The target was PxpA, a subunit of the enzyme 5-oxoprolinase. Its binding site consisted mostly of loops, mixing aromatic and methionine side chains with charged ones.

Target sequence: MAAIDINCDMGESFGNWQMGNDEAVMPYITSANIAGGYHAGDPHIMRETVELAAEHDVGIGVHPGLPDKMGFGRRKIDASPEEVRDYVVYQLGALTAFARRHGATVQHVKPHGAMYSMLSESPEHARAVMEGMLEVDDDLIYLATDMNIYEVAQDVDGLRAVFEGYVDLDYRADRSLIVEQTLEDRDPELVADRFVSIATEGVVEAANGEEISIPADSICIHGDNPNAVAVLEAIHDRVEKHEIDLVSLPEIV

The starting design was a 66-residue helical minibinder: RIEELKELLKKFMKERTKESFEEFMKVLKEAGYDEAAEFAEEMYEQGEYRAIAHYVIFSMEMEINI

The two are predicted to dock like this:
């Protein structure tokens, strides 16, 4: 039986604005990447999202971003390795406080947006963040979105890391993702078939028809897509049919 | 005009179609939010729809918040 995690970005609402559909998505996933309040979310939303995840026995992780809420954390901001480390530690600490209210722990870190890009392009910044998270809790798992960051994590003593794949975006043959501007190419059945292929064989068909290796421990689903629930329902039908074991990150590493 | 922009933004975020984006962008530009429109075009090309929503929301709220 193949074991795999499903992760989703969560807690991205703020003020009177609802972003995504956390309540509808939470029953279908095994790990939640909860926004830390810098790029999205706010303290109240963070607390509510932790409560929702705990109610569904979903693994709780922080989704830290740069302090750029106006740009959703997509704008490049200069920060030293120490500064970005402290950004992550701050957001992680806030989430940990809310998790403890429910007898839960934070299991993982998945950086967002321009923070992710900064870490992907700079091993120095990546190492600072990874060492910083371990200083908070040495059981934390780093959820790596590309091989550059995954390889840096392998060199950080005591750090557990997992590798993430995608099914609701197409891959190029070089394993880069193709960004879609519409939902017309997001057939739930096609996405679910990709999920099975990655979960059971670690492969997917790239856009050019080539089979490529995606040895993912976790699959990201974009919960804010209008058809996300239909996609997740199709995935769960496949999980049952193919005897795939959906587990959270601590059970995989 | 703010109310129309809010409704068009909500429509775009729900539908995620090129047509709903273009309808929203027409009104956004007509309302004078040139910086937000430039950011939205860039983010749309990258598929980063939530960033569009954030920038537009903050642009509208900063203008209203006196």
């Amino acid at each position: 039986m193949a074991a795999i995690d499903i992760n989703c970005d969560m807690g991205e609402s703020f003020g009177n604005w609802q972003m995504g559909n956390d309540e509808a998505v939470m029953p279908y996933i095994t790990s939640a990447n909860i926004a830390g309040g810098y790029h999205a979310g706010d303290p109240h939303i963070m607390r509510e999202t932790v409560e929702l995840a705990a109610e569904h026995d979903v693994g709780i992780g922080v989704h830290p971003g740069l302090p750029d809420k106006m740009g959703f954390g997509r704008r490049k901001i200069d920060a030293s390795p120490e500064e970005v480390r402290d950004y992550v530690v701050y957001q992680l600490g806030a989430l940990t406080a809310f998790a403890r209210r429910h007898g839960a722990t934070v299991q993982h870190v998945k950086p967002h947006g321009a923070m992710y890009s900064m870490l992907s392009e700079s091993p120095e910044h990546a190492r600072a963040v990874m060492e910083g998270m371990l200083e908070v809790d040495d059981d934390l798992i780093y959820l790596a979105t590309d091989m550059n960051i995954y390889e840096v994590a392998q060199d950080v003593d005591g750090l557990r890391a997992v590798f993430e794949g995608y099914v609701d975006l197409d891959y190029r043959a070089d394993r880069s993702l193709i960004v879609e501007q519409t939902l017309e190419d997001r057939d739930p059945e096609l996405v679910a078939d990709r999920f099975v292929s990655i979960a059971t064989e670690g492969v997917v068909e790239a856009a050019n028809g080539e089979e490529i290796s995606i040895p993912a421990d976790s699959i990201c689903i974009h919960g804010d897509n209008p058809n996300a629930v239909a996609v997740l329902e199709a995935i769960h039908d496949r999980v049952e049919k193919h005897e795939i074991d959906l587990v959270s990150l601590p059970e995989i590493v | 005009r703010i109310e129309e922009l809010k409704e068009l933004l909500k429509k775009f975020m729900k539908e995620r179609t090129k047509e709903s984006f273009e309808e929203f962008m027409k009104v956004l530009k007509e309302a004078g939010y040139d910086e937000a429109a430039e950011f939205a075009e860039e983010m749309y090309e990258q598929g980063e729809y939530r960033a569009i929503a954030h920038y537009v929301i903050f642009s509208m709220e900063m203008e209203i918040n006196i």

All structures and binding effects were computed, so they may be mistaken. Each mutant was built on, and compared with, the best design so far.

## Mutant 1: positions 50 and 54

Methionine in place of Arg50 and arginine in place of His54, both in the binder's fourth helix, were predicted to be deleterious. Methionine kept the packing but gave up salt bridges to the target's Glu12 and Asp224, a plausible cost. Arg54 hydrogen-bonded to the target backbone at Glu12 instead of Lys69.

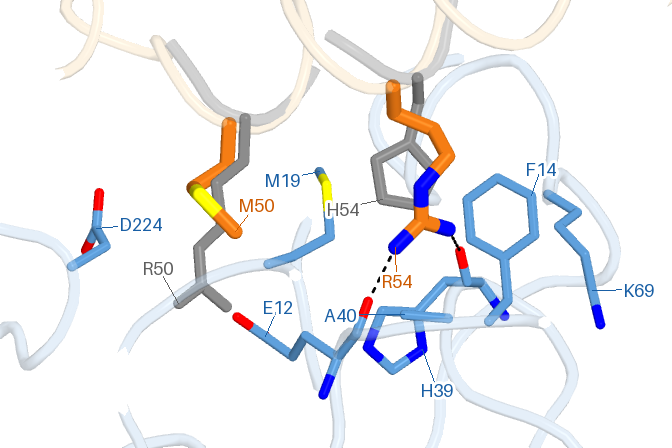
Arg54 and Met50 near target Glu12, Phe14 and Asp224, with old side chains gray, new ones orange and target residues blue. Here and below, any dashes link polar atoms that lie close in one sampled model; the text goes by what most predictions agree on, which may be fewer bonds.

## Mutant 2: positions 50 and 55

Tryptophan in place of Arg50, with glutamate in place of Tyr55, was predicted to be strongly deleterious. Arginine had paired with target acids, and tyrosine had lain against the target's Met70. The mutant could not be placed reliably, leaving no new contacts to interpret.

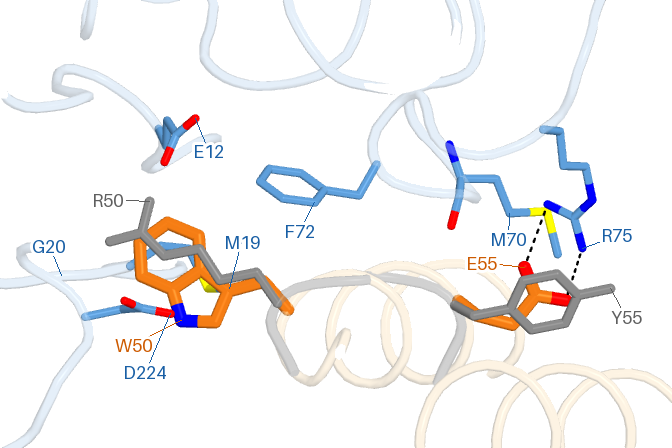
Trp50 and Glu55 with target Glu12, Met70 and Asp224.

## Mutant 3: positions 47 and 53

Glutamate in place of Gly47 and glutamine in place of Ala53 came out as deleterious in the prediction. The loop glycine had grazed the target's Val179 and Glu180, while the alanine had no stable contact. Larger side chains may not have fitted, but the binding geometry was too uncertain to tell.

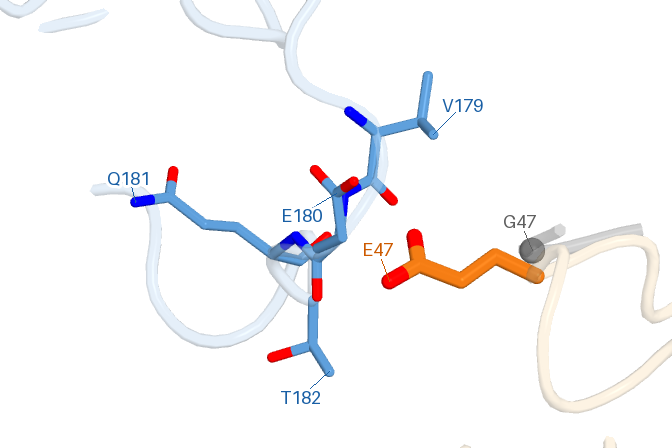
Glu47 beside target Val179 and Glu180.

## Mutant 4: positions 16, 50 and 57

Lysine in place of Arg16, asparagine in place of Arg50 and valine in place of Ile57 were together predicted to be deleterious. Both arginines had formed salt bridges with the target's Asp224. Lys16 lost contact, and Asn50 offered a hydrogen bond without a charge. Val57 still touched the target's Phe14 and Trp17, so the lost charge pairing seemed the likelier cause.

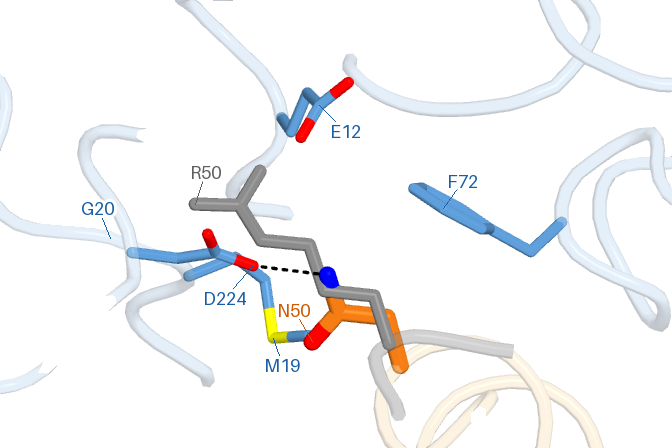
Asn50 among target Glu12, Met19, Phe72 and Asp224.

## Mutant 5: positions 5, 54 and 63

Isoleucine in place of Leu5, tyrosine in place of His54 and aspartate in place of Glu63 were predicted to be beneficial, and all were carried forward. Positions 5 and 63 had no lasting target contact before or after, which pointed to the tyrosine without proving its role. It kept histidine's packing against the target's Phe14, Ala40 and Phe72 and added Met19 and Lys69. Its hydrogen bonds reached the backbone of Glu12 and Gly41, replacing histidine's bond to Lys69.

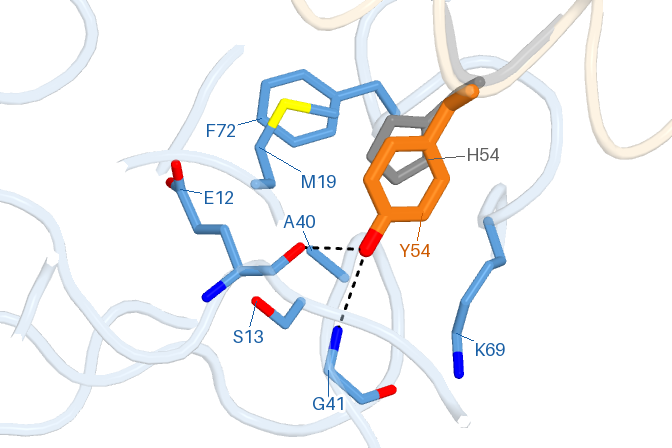
Tyr54 among target Glu12, Met19, Gly41 and Phe72.

## Mutant 6: positions 45 and 62

The prediction for lysine in place of Glu45 and leucine in place of Met62 was beneficial, so both stayed. Position 45 only brushed the target's Glu180 either way, though lysine may have eased repulsion. Loop residue 62 traded packing on the target's Met70 for a backbone hydrogen bond to Trp17, while the binder's Ser59 picked up Met70.

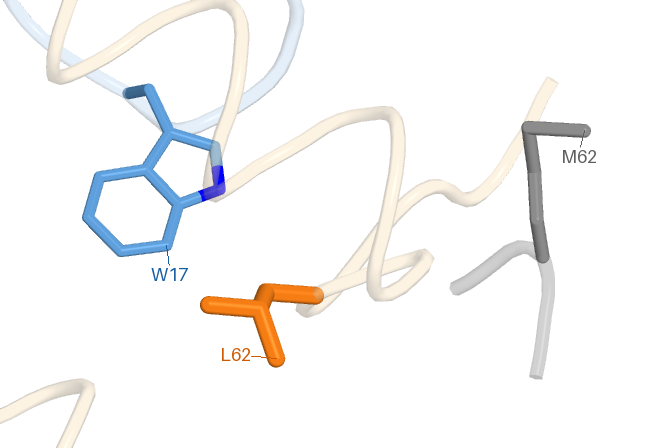
Leu62 near target Trp17, with the old binder overlaid on the new pose.

## Mutant 7: positions 50 and 54

Methionine in place of Arg50 and histidine in place of Tyr54 were predicted to be severely deleterious. Salt bridges to the target's Asp9, Glu12 and Asp224 vanished. Histidine missed tyrosine's hydrogen bond to Gly41 and its packing on Met19 and Lys69. Both losses probably mattered.

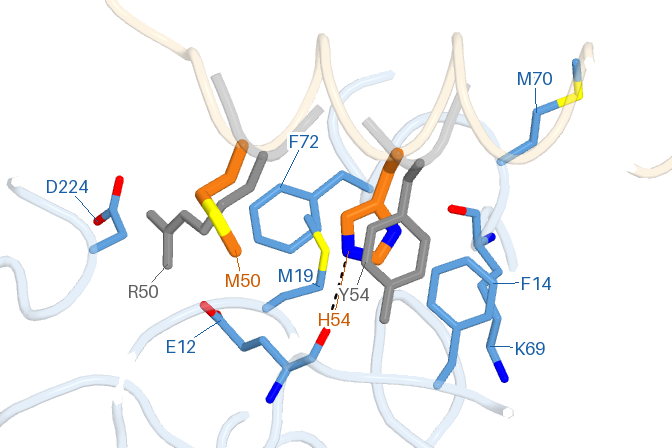
His54 and Met50 near target Glu12, Met19 and Asp224.

## Mutant 8: positions 46 and 48

Threonine in place of Gln46, alongside aspartate in place of Glu48, was predicted to be beneficial, giving a new best design so far. Glutamine had hardly reached the target's Val179, whereas compact, branched threonine nestled against Val179 and Glu180. Aspartate lost glutamate's packing on the target's Arg74 but preserved the salt bridge. The binder's terminal Ile66 also settled onto the target's Phe14, Gly15 and Asp42, so the gain may have been shared.

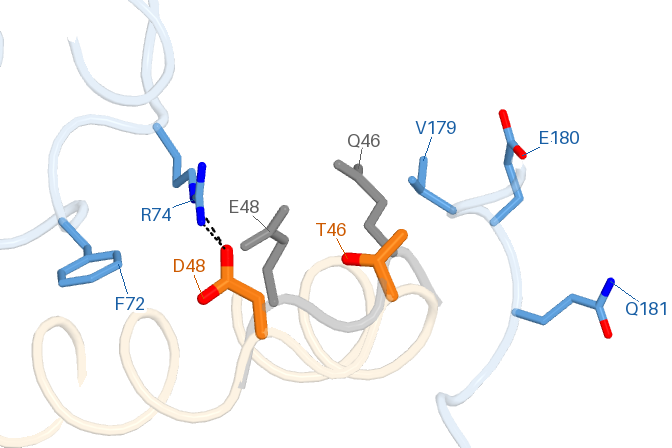
Thr46 and Asp48 with target Arg74, Val179 and Glu180.

## Mutant 9: positions 9 and 46

With isoleucine in place of Leu9 and lysine in place of Thr46, the predicted effect was deleterious. Leucine, in the first helix, had rested on the target's Trp17, and isoleucine did not. Long, flexible lysine only skimmed the target's Val179, and the binder's Ile66 lost its contacts too.

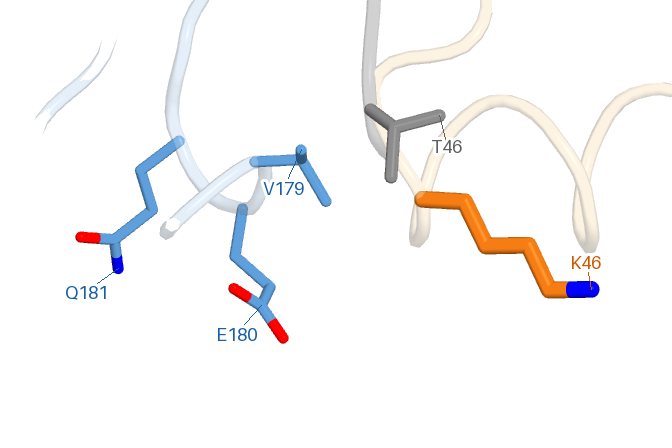
Lys46 beside target Val179 and Glu180.

## Mutant 10: positions 39, 49 and 64

Leucine in place of Phe39, arginine in place of Tyr49 and glutamine in place of Ile64 were predicted to be highly deleterious. Unlike the nearly detached tyrosine, Arg49 made a salt bridge to the target's Asp224 and a hydrogen bond to Asn225. However, position 39 let go of the target's Gly71 and Arg75, and position 64 left Phe14. The lost packing may have outweighed the new polar contacts.

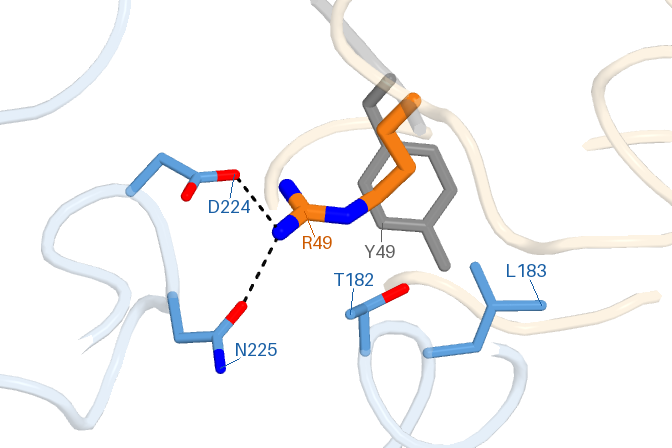
Arg49 near target Leu183, Asp224 and Asn225.

## Mutant 11: positions 57 and 62

Serine in place of Ile57 plus valine in place of Leu62 was predicted to be deleterious. Small, polar serine scarcely reached the target's Trp17, which isoleucine had covered, and residue 62 lost its backbone hydrogen bond there. Both changes suggested a looser hold on that ring.

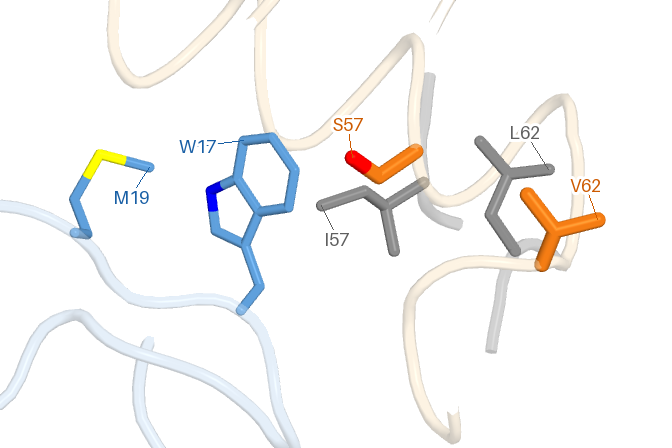
Ser57 and Val62 near target Trp17 and Met19.

## Mutant 12: positions 48 and 54

Glutamate in place of Asp48 and proline in place of Tyr54 gave a strongly deleterious prediction. Glutamate retained the salt bridge to the target's Arg74, making proline the likelier culprit. It kept some packing but lost tyrosine's hydrogen bonds to the target's Glu12, Ser13 and Gly41. Proline also tends to disrupt helices.

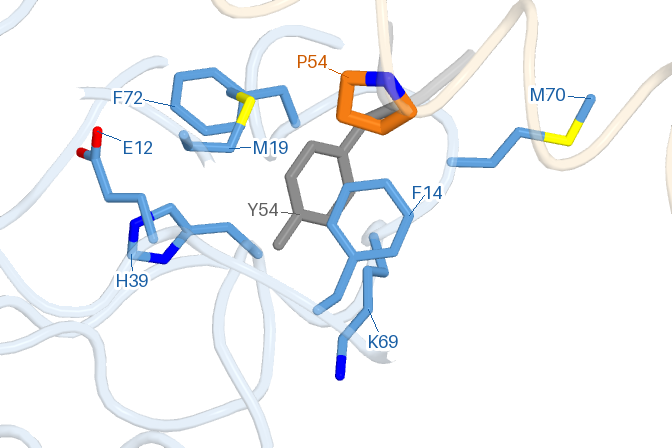
Pro54 among target Glu12, Phe14, Met70 and Phe72.

## Mutant 13: positions 50 and 57

Tyrosine in place of Arg50 and valine in place of Ile57 were predicted to be deleterious. Valine still met the target's Trp17. Tyrosine packed well and hydrogen-bonded to the target backbone at Met19 and Gly20, yet apparently could not make up for the salt bridges to Asp9 and Glu12.

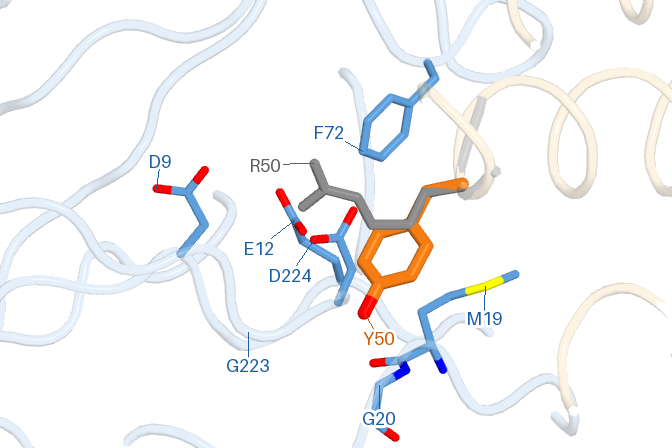
Tyr50 with target Asp9, Glu12, Met19 and Gly20.

## Mutant 14: positions 16 and 59

For histidine in place of Arg16 and valine in place of Ser59, the prediction was deleterious. Shorter and usually uncharged, histidine leaned on the target's Pro226, giving up arginine's salt bridge and hydrogen bond to Asp224. Valine, though more hydrophobic than serine, made less contact with the target's Met70.

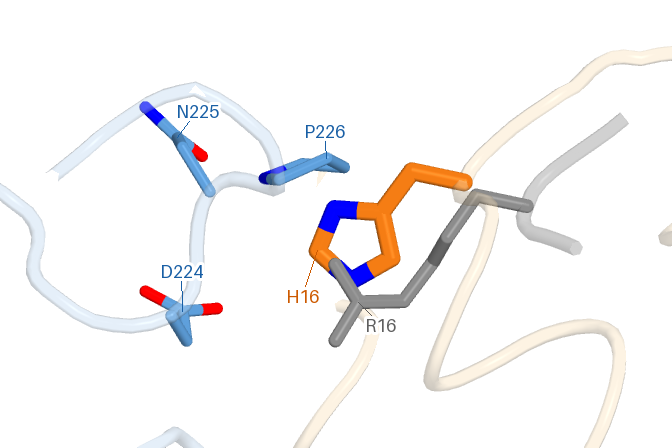
His16 near target Asp224 and Pro226.

## Mutant 15: positions 10 and 55

Tyrosine in place of Lys10 and glycine in place of Tyr55 were predicted to be markedly deleterious. Residue 10 exchanged packing on the target's Trp17 for a hydrogen bond to the backbone of Gln18. Glycine lost tyrosine's packing and backbone hydrogen bond with the target's Met70, and its flexibility may have weakened the helix.

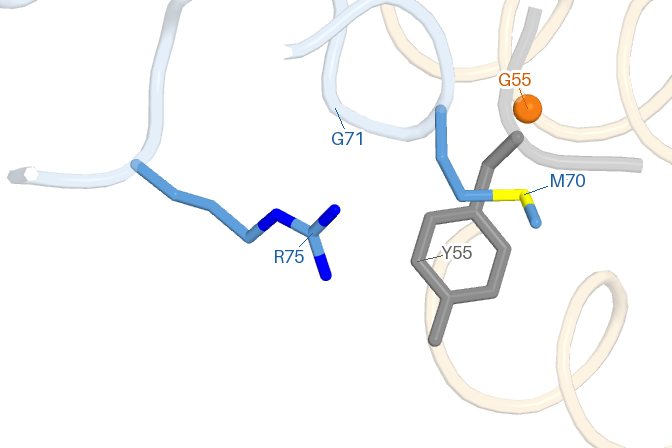
Gly55 beside target Met70 and Gly71.

## The final design

Mutant 8 was the best overall, predicted to be far better than the start and with a confidently modelled interface. It carried Ile5, Lys45, Thr46, Asp48, Tyr54, Leu62 and Asp63.

Final sequence: RIEEIKELLKKFMKERTKESFEEFMKVLKEAGYDEAAEFAEEMYKTGDYRAIAYYVIFSMELDINI

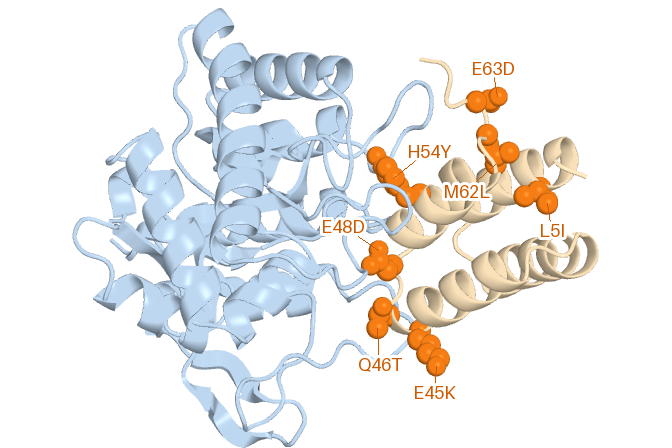
The final complex, with the target pale blue, the binder pale orange and the changed side chains as orange spheres.

Because swaps always came in groups, the lessons for individual positions remained inferences. The predictions favored a binder centered on its fourth helix, with tyrosine at 54 combining aromatic packing with hydrogen bonds to the target backbone. They favored arginines at 50 and 16 facing the target's Asp9, Glu12 and Asp224, and an acid at 48 facing Arg74.

Around this center, the preferred packing came from the binder's Leu9, Lys10 and Ile57 on target Trp17, Tyr55 and Phe58 on target Met70, and Ile64 and Ile66 on target Phe14. Aromatic Phe39 and compact Thr46 held the edges. The predictions argued against replacing either arginine, putting proline or glycine in the fourth helix, or trading hydrophobic contacts for polar side chains.